# Nanobody variants against a Methanosarcinales DUF2007 protein

A tyrosine on a β-strand stood out at this site on the DUF2007 domain-containing protein from Methanosarcinales: side chains from both CDR1 and CDR2 of the starting nanobody gathered around it. The site extended along that strand and onto a neighbouring helix. All structures and effects on binding described here were a computational model's plausible estimates, and none was measured.

Target sequence: MKIKGNISIKSENIQDMAVMITRSLEPDNLKSITIEYGEESVTTFFESGKIGSLIATVDDYLMNARIAADMLKTVGKDNKENSEDDN

Starting nanobody: EVQLLESGGGEVQPGGSLRLSCAASGFTFLVYYMSWYRQAPGKQREWVSTINLLGRAEYAESVKGRFTISRDNAKNTLYLQMSSLRAEDTAVYYCARPGRVTVGNYSDSEPDVWGQGTLVTVKP

A model of the two together, with the target as the first chain:
């Protein structure tokens, strides 16, 4: 049985997102994943013979992507606070 | 337009070294994995190495320990440092941009852009 899925992330700051996604995929336990990097988006393709393995892989990916997104928001929030200092 | 242009090929003695360069243009180099392939006379093109955005690399078993892939994102340039060269390394070497990359198995890539190649000859 072959189960396929994909997640496409688009970002105005695709360079930083691409770096964080790449870092999140360094562990060897994320097998059967392919990535398509583009100018405005990163698309991650998942494939597994078992739904349980697919769910675990997607969950790990989404957790790392959420951490990356939160870090980008934190940097943006810190920039807002610094902008008030810059007025 | 998207272009990849290799340079640095030439003739060397067995045990010698060469450094190949690939100048990239027409795309945002730093957001892509980049690859080297080679094609020996009479053989199919084979994967040599791929490097990700962060500098992590994988190599074909036949070149591990002898070749080092690297990139300079500020110069949009990919490199291949080849050492301890052997006769079987004689080939045209191609710079390639993978359209897709498989995590944990960079040899399973699908390049969507190719350079014209640079010839490396290791004399017997």
């Amino acid at each position: 049985m072959k189960i396929k899925g994909n997640i496409s992330i688009k970002s105005e700051n695709i360079q930083d997102m691409a770096v964080m996604i790449t870092r999140s995929l360094e562990p060897d336990n994320l097998k059967s994943i392919t990535i398509e990097y583009g100018e405005e988006s990163v698309t991650t393709f998942f494939e597994s013979g078992k739904i349980g393995s697919l769910i675990a892989t997607v969950d790990d990916y989404l957790m790392n992507a959420r951490i990356a997104a939160d870090m980008l928001k934190t940097v943006g929030k810190d920039n807002k606070e610094n902008s008030e200092d810059d007025n | 337009e998207v272009q990849l242009l290799e340079s640095g090929g030439g003739e060397v003695q067995p045990g010698g070294s060469l450094r190949l360069s690939c100048a990239a243009s027409g795309f945002t180099f730093l957001v892509y994995y980049m690859s080297w392939y080679r094609q020996a006379p009479g053989k199919q093109r084979e994967w040599v190495s791929t490097i990700n955005l962060l500098g992590r690399a994988e190599y074909a078993e036949s070149v591990k320990g002898r070749f080092t892939i690297s990139r300079d994102n500020a110069k949009n340039t990919l490199y291949l440092q080849m050492s301890s060269l052997r006769a079987e390394d004689t080939a045209v070497y191609y710079c390639a941009r993978p359209g897709r990359v498989t995590v944990g198995n960079y040899s399973d890539s699908e390049p969507d852009v190719w350079g014209q190649g640079t010839l490396v000859t290791v004399k017997p």

Numbering runs sequentially along each chain and follows no antibody scheme. Every mutation was in the binder, and each variant was built on and compared with the current lead, initially the starting nanobody.

## p.Arg100Gly and p.Asp112Ala

The first variant changed two CDR3 residues. Arg100 had rested against target Glu36 and Phe45, forming a salt bridge with the glutamate, while Asp112 had no consistent target contact. The pair was expected to hurt and was dropped. No reliable binding pose emerged. Losing the arginine's charge and reach was a likely cause, though the two mutations were not separated.

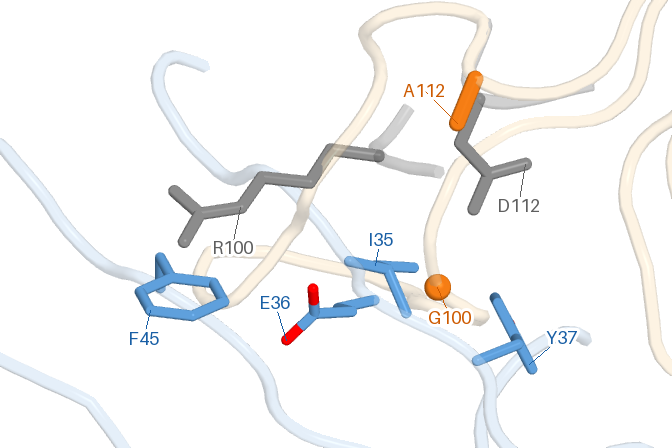
The p.Arg100Gly and p.Asp112Ala variant overlaid on the lead's pose, with old side chains in gray, new ones in orange, and target Ile35, Glu36, Tyr37 and Phe45 in blue. Here and below, any dashes link polar atoms that lie close in one sampled model; the description keeps to bonds found in a majority of the models.

## p.Leu54Ala and p.Gly104Ile

Leu54 in CDR2 had covered Val19, Thr22 and Arg23 on the target helix, and Gly104 in CDR3 had no regular partner. Shortening the first while enlarging the second was expected to hurt, so the lead stood. The variant could not be placed with confidence. Alanine may have left the helix poorly covered, or isoleucine may have restricted the loop.

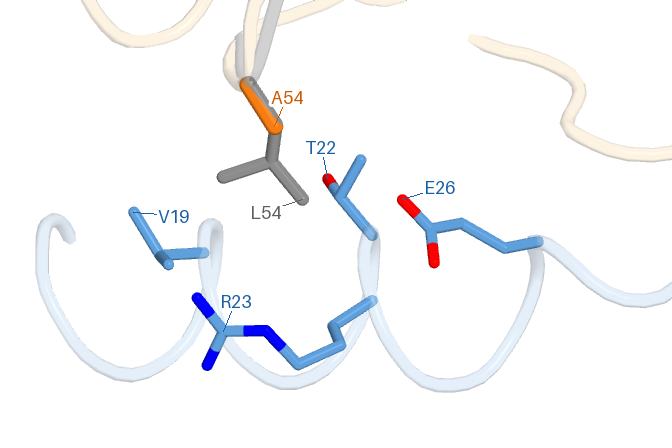
The p.Leu54Ala mutation overlaid on the lead's pose, beside target Val19, Thr22, Arg23 and Glu26.

## p.Val101Ala

Val101 in CDR3 had shared a backbone hydrogen bond with target Ile35. Alanine here was expected to hurt and was not kept. The pose became uncertain, which the contact alone did not explain, since alanine has the same backbone groups. Valine's preference for extended conformations may have helped align CDR3 with the target strand.

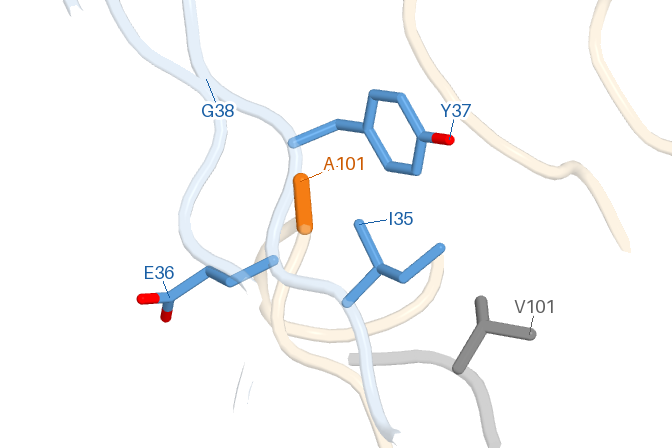
The p.Val101Ala mutation overlaid on the lead's pose, along target Ile35 to Gly38.

## p.Leu30Ser and p.Tyr32Arg

In CDR1, Leu30 had leaned on target Gln15, while Tyr32 lay against target Tyr37 and Gly38 and hydrogen-bonded to Glu39. Together the mutations were expected to help, and this variant became the current lead.

Ser30 hydrogen-bonded to target Gln15, and Arg32 retained only the contact with target Tyr37. Binder Thr28 lost its bonds to target Glu39, and binder Asn52 its packing against target Thr22. A small polar partner may have suited the glutamine, but with so much lost, the contacts did not readily explain the gain.

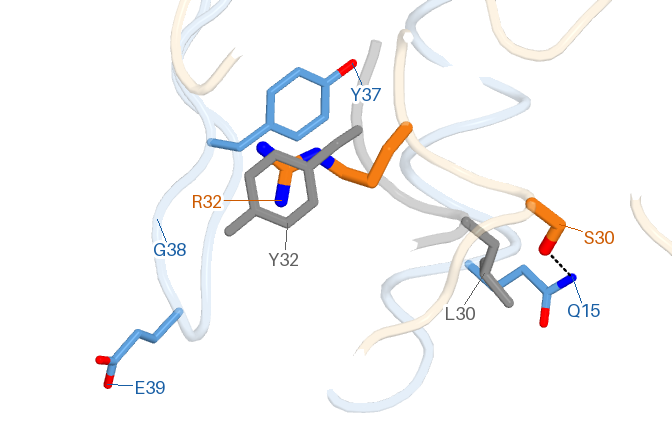
The p.Tyr32Arg and p.Leu30Ser mutations with target Gln15, Tyr37, Gly38 and Glu39.

## p.Ser30Arg

Arginine replaced the serine that had hydrogen-bonded to target Gln15. The change was expected to hurt, and serine stayed. Arg30 formed a salt bridge with target Asp16, but binder Val31 lost contact with target Ala18. The new charge pair probably did not repay the lost hydrogen bond and nonpolar packing.

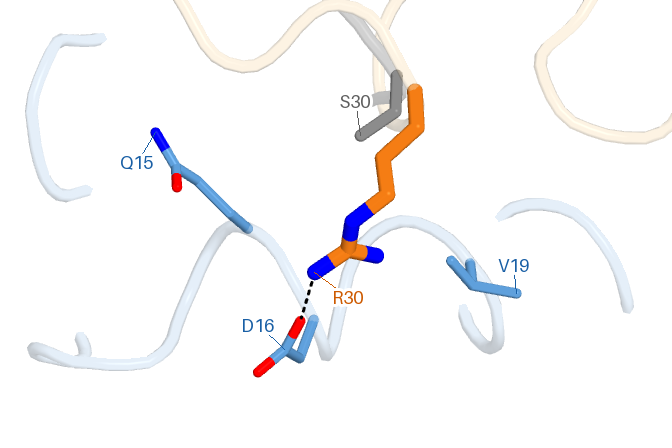
The p.Ser30Arg mutation near target Gln15, Asp16 and Val19.

## p.Leu54Val and p.Thr102Asp

In the current lead, Leu54 touched target Thr22 and Arg23, and Thr102 in CDR3 hydrogen-bonded to target Thr34. This combination was expected to hurt badly and was discarded. It gave no dependable pose. Valine may have been too short to cover the helix, and aspartate, charged and a poor strand former, may have unsettled CDR3.

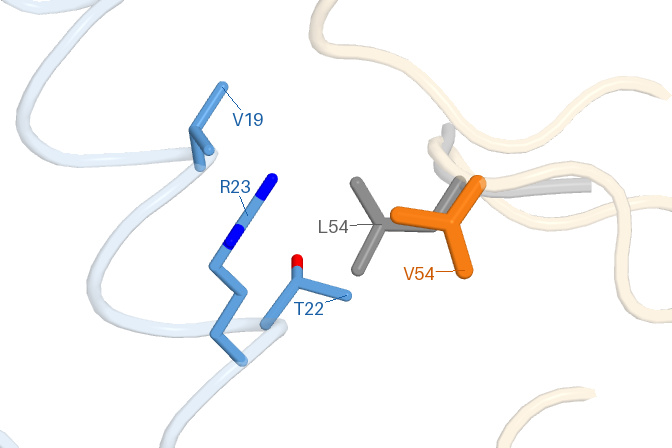
The p.Leu54Val mutation overlaid on the lead's pose, facing target Val19, Thr22 and Arg23.

## p.Tyr33His and p.Tyr106Thr

Two binder tyrosines were replaced: Tyr33 in CDR1, which had sat against target Ile35 and Tyr37, and Tyr106 in CDR3, which had no lasting target contact. Expected to hurt severely, the pair went no further. The complex could not be modelled confidently. Suspicion fell more on position 33, where a smaller, more polar ring faced largely nonpolar partners.

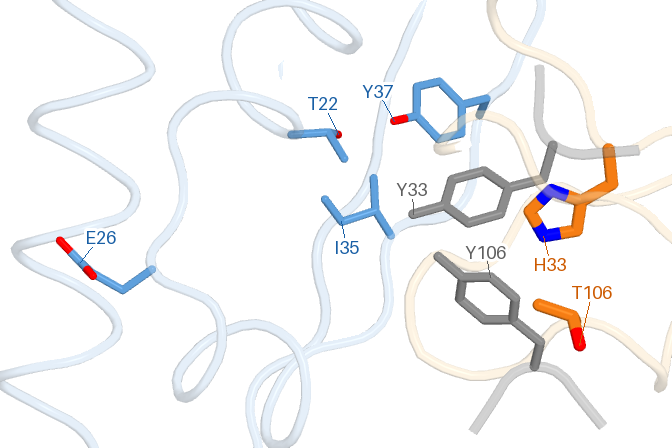
The p.Tyr33His and p.Tyr106Thr mutations with target Thr22, Glu26, Ile35 and Tyr37.

## p.Thr28Val and p.Asn52Ser

Thr28 in CDR1 only grazed target Gln15 in this lead, and Asn52 in CDR2 hydrogen-bonded to target Glu26. The substitutions were expected to hurt, and neither was retained.

Val28 settled against target Gln15, whereas Ser52 scarcely reached target Glu26. Binder Tyr33 picked up a bond to that glutamate and contact with target Thr22, while binder Val31 left target Ala18. That last loss, also seen with p.Ser30Arg, may have contributed.

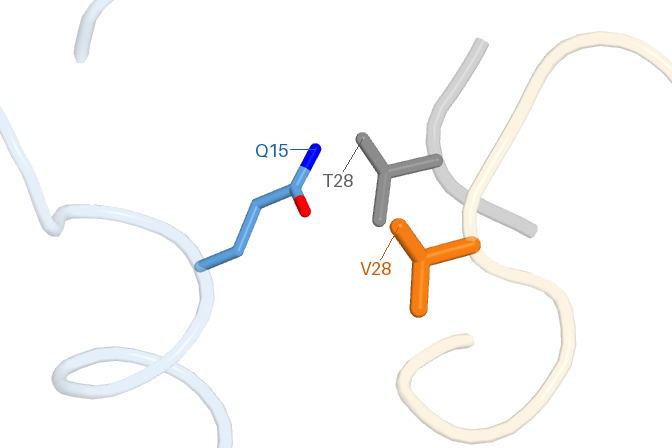
The p.Thr28Val mutation beside target Gln15.

## p.Val101Ala and p.Gly104Lys

Val101 still paired with the backbone of target Ile35, and Gly104 still lacked a stable partner. Changing both was expected to hurt greatly, leaving the lead in place. No trustworthy pose resulted. Alanine had already been unfavorable alone, and lysine may have added a penalty by reducing loop flexibility, although the background also differed.

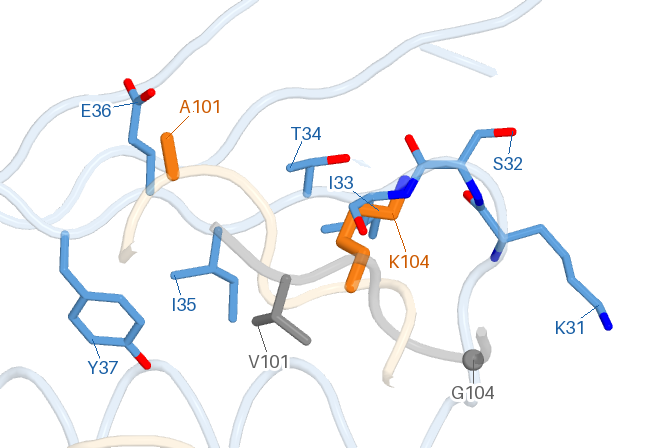
The p.Val101Ala and p.Gly104Lys mutations overlaid on the lead's pose, along target Lys31 to Tyr37.

## p.Thr102Tyr and p.Tyr106Trp

Larger aromatic residues replaced Thr102, which had hydrogen-bonded to target Thr34, and Tyr106, which had no persistent contact. The pair was expected to help, and both mutations entered the current lead.

Tyr102 lay against target Thr34, while Trp106 found no steady partner. Binder Gly104 gained a backbone hydrogen bond with target Lys31, and binder Leu54 and Arg100 gained packing against target Val19 and Glu36, respectively. CDR3 seemed better seated along the strand, but neither mutation could be credited alone.

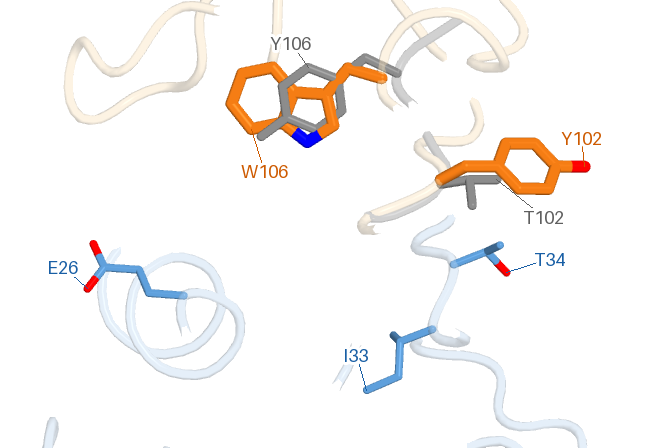
The p.Thr102Tyr and p.Tyr106Trp mutations with target Glu26, Ile33 and Thr34.

## p.Val101Thr and p.Tyr102Thr

Threonine replaced both Val101, the backbone partner of target Ile35, and Tyr102, which had covered target Thr34. This was expected to hurt, and the lead was unchanged. Thr101 kept the backbone bond, but Thr102 only brushed target Ile33 and Thr34, and binder Gly104 lost its bond to target Lys31. Because threonine also favors strands, any cost at position 101 may have come from its polarity.

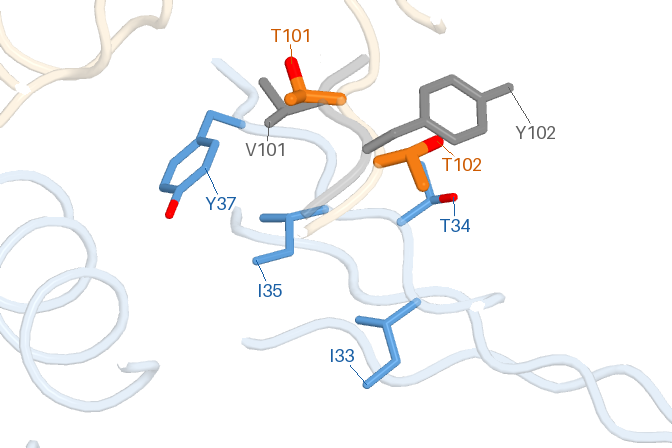
The p.Val101Thr and p.Tyr102Thr mutations with target Ile33, Thr34, Ile35 and Tyr37.

## p.Tyr33His

Binder Tyr33, which rested on target Tyr37, was now mutated alone. Histidine was expected to hurt severely and was rejected. The model offered no confident placement. This mutation could therefore have accounted for the earlier result with p.Tyr106Thr, probably because histidine could not reproduce the larger ring's packing.

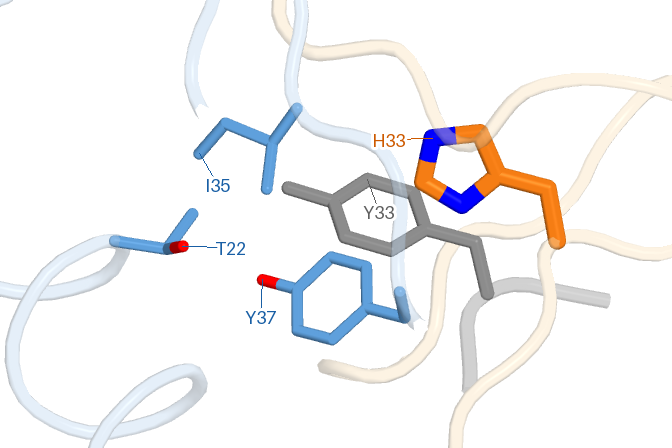
The p.Tyr33His mutation among target Thr22, Ile35 and Tyr37.

## p.Tyr33Leu and p.Tyr102Leu

Leucines replaced the binder rings that had touched target Tyr37 and Thr34, respectively. The exchange was expected to hurt a great deal, so both tyrosines remained. With no reliable pose, the cause could only be inferred. Alongside the histidine result, it suggested that position 33 needed tyrosine's size and flat shape, though Leu102 may have shared the blame.

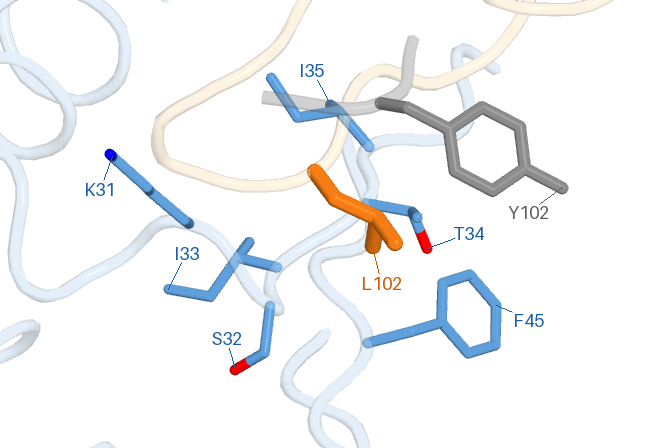
The p.Tyr102Leu mutation overlaid on the lead's pose, near target Lys31 to Ile35 and Phe45.

## p.Val31His and p.Gly104Trp

Val31 in CDR1 had nestled against target Gln15 and Ala18, and Gly104 had bonded to the backbone of target Lys31. Enlarging both was expected to hurt badly, and the variant was set aside. Its pose was unresolved. Crowding was plausible either at the helix or where CDR3 met the target loop.

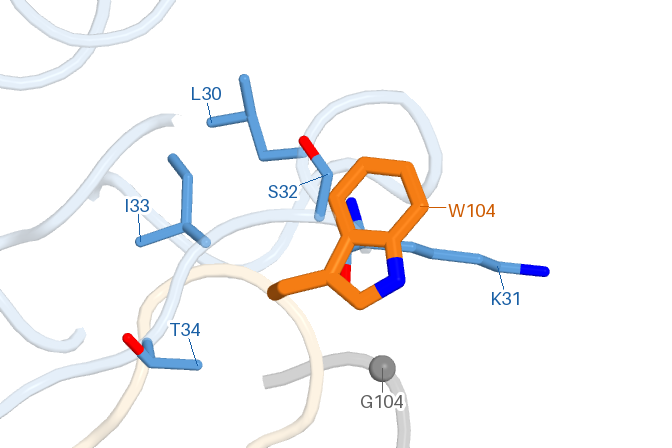
The p.Gly104Trp mutation overlaid on the lead's pose, beside target Leu30 to Thr34.

## p.Tyr102Thr and p.Gly104Thr

Tyr102 had packed against target Thr34, and Gly104 had paired with target Lys31. Threonine at both positions was expected neither to help nor to hurt appreciably, and the lead was kept.

Thr102 lightly touched target Ile33 and Thr34, while Thr104 skimmed target Leu30 without the backbone bond. Neither the ring nor that bond appeared indispensable. This pointed toward p.Val101Thr as the liability in the earlier double-threonine variant, unless Thr104 compensated here.

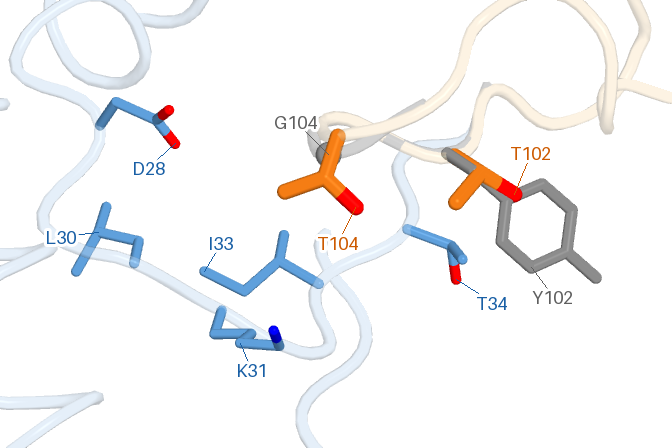
The p.Tyr102Thr and p.Gly104Thr mutations with target Asp28, Leu30, Lys31, Ile33 and Thr34.

## p.Asn52Glu and p.Val103Tyr

Asn52 had made slight contact with target Thr22. Val103 in CDR3 had fitted among target Leu25, Ile33 and Ile35 while bonding to the Ile33 backbone. These mutations were expected to hurt heavily and were not carried forward. No convincing pose was found. Tyrosine may have overfilled the hydrophobic patch, and glutamate may have been repelled by target Glu26.

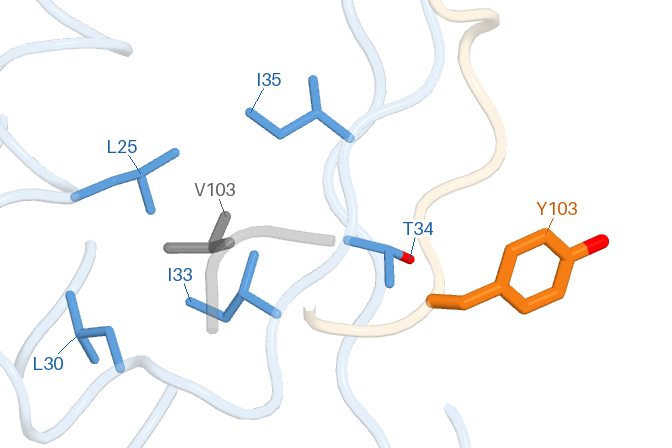
The p.Val103Tyr mutation overlaid on the lead's pose, among target Leu25, Leu30, Ile33, Thr34 and Ile35.

## p.Arg32Tyr

Binder Arg32, which touched only target Tyr37, reverted to the starting tyrosine. The reversion was expected to help and gave the new current lead.

Tyr32 again lay across target Tyr37 and Gly38 and hydrogen-bonded to Glu39. A ring tipped with a hydroxyl apparently suited this surface better than a flexible cation. The earlier CDR1 gain therefore probably came from p.Leu30Ser, although that mutation was never tested alone.

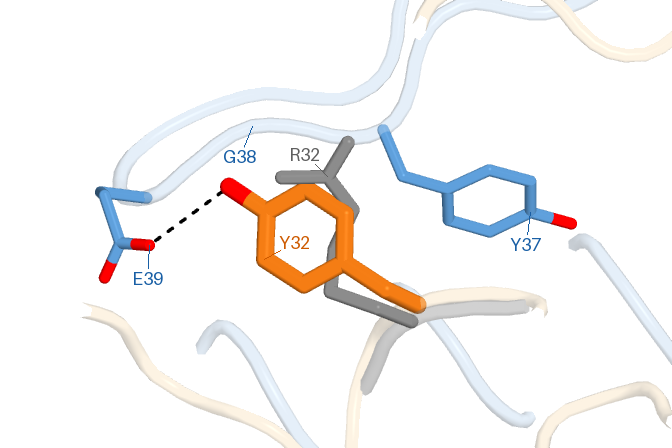
The p.Arg32Tyr mutation with target Tyr37, Gly38 and Glu39.

## p.Ser30Gln and p.Arg100Trp

Ser30 had only a glancing contact with target Gln15, whereas Arg100 stretched over target Thr34, Glu36 and Phe45 and formed a salt bridge with the glutamate. Replacing them was expected to hurt greatly, and the lead held. The pose was again uncertain. Tryptophan could not supply the salt bridge, a likely cost, though a longer residue at position 30 had also been unfavorable before.

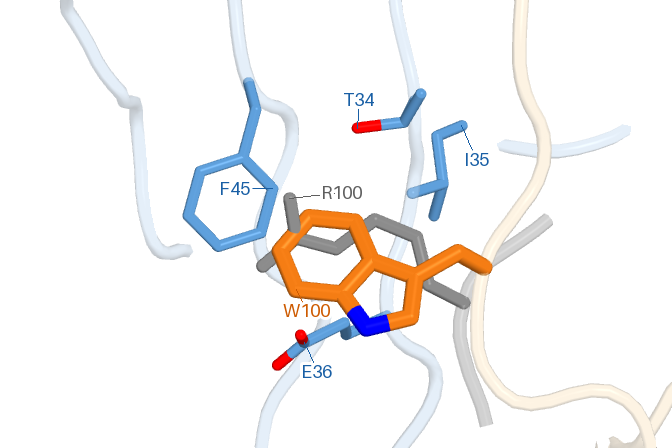
The p.Arg100Trp mutation overlaid on the lead's pose, near target Thr34, Ile35, Glu36 and Phe45.

## The resulting design: p.Leu30Ser, p.Thr102Tyr and p.Tyr106Trp

The best design carried these three mutations, which together were expected to help greatly relative to the start. Its interface was predicted with moderate confidence.

Final nanobody: EVQLLESGGGEVQPGGSLRLSCAASGFTFSVYYMSWYRQAPGKQREWVSTINLLGRAEYAESVKGRFTISRDNAKNTLYLQMSSLRAEDTAVYYCARPGRVYVGNWSDSEPDVWGQGTLVTVKP

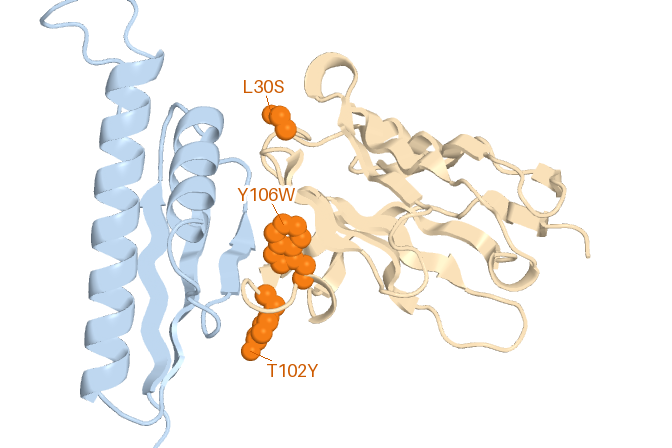
The whole final complex, with the target in pale blue, the binder in pale orange and the side chains that differ from the start as orange spheres.

## What this target wanted from a binder

Along the target strand, the predictions favored an extended CDR3, with binder Val101 and Val103 bonding to the backbones of target Ile35 and Ile33. Compact, nonpolar, β-branched side chains appeared to suit both positions. The long, positive side chain of binder Arg100 matched target Glu36 and Phase45. Binder Tyr102 and Trp106 were favored as a pair, although threonines at 102 and 104 were tolerated together.

Around target Tyr37, the models preferred tyrosines at binder positions 32 and 33, each supported by a single-mutation comparison. Against the helix they favored the aliphatic surface of binder Val31, Leu53 and Leu54, with a small polar residue at position 30. Leu53 was never varied, so its role rested on contacts alone.

The predictions argued most directly against arginine at binder position 30 or 32, histidine at 33 and alanine at 101. Paired mutations gave less certain warnings against replacing Arg100, shortening Leu54, or placing bulky side chains at 31, 103 or 104.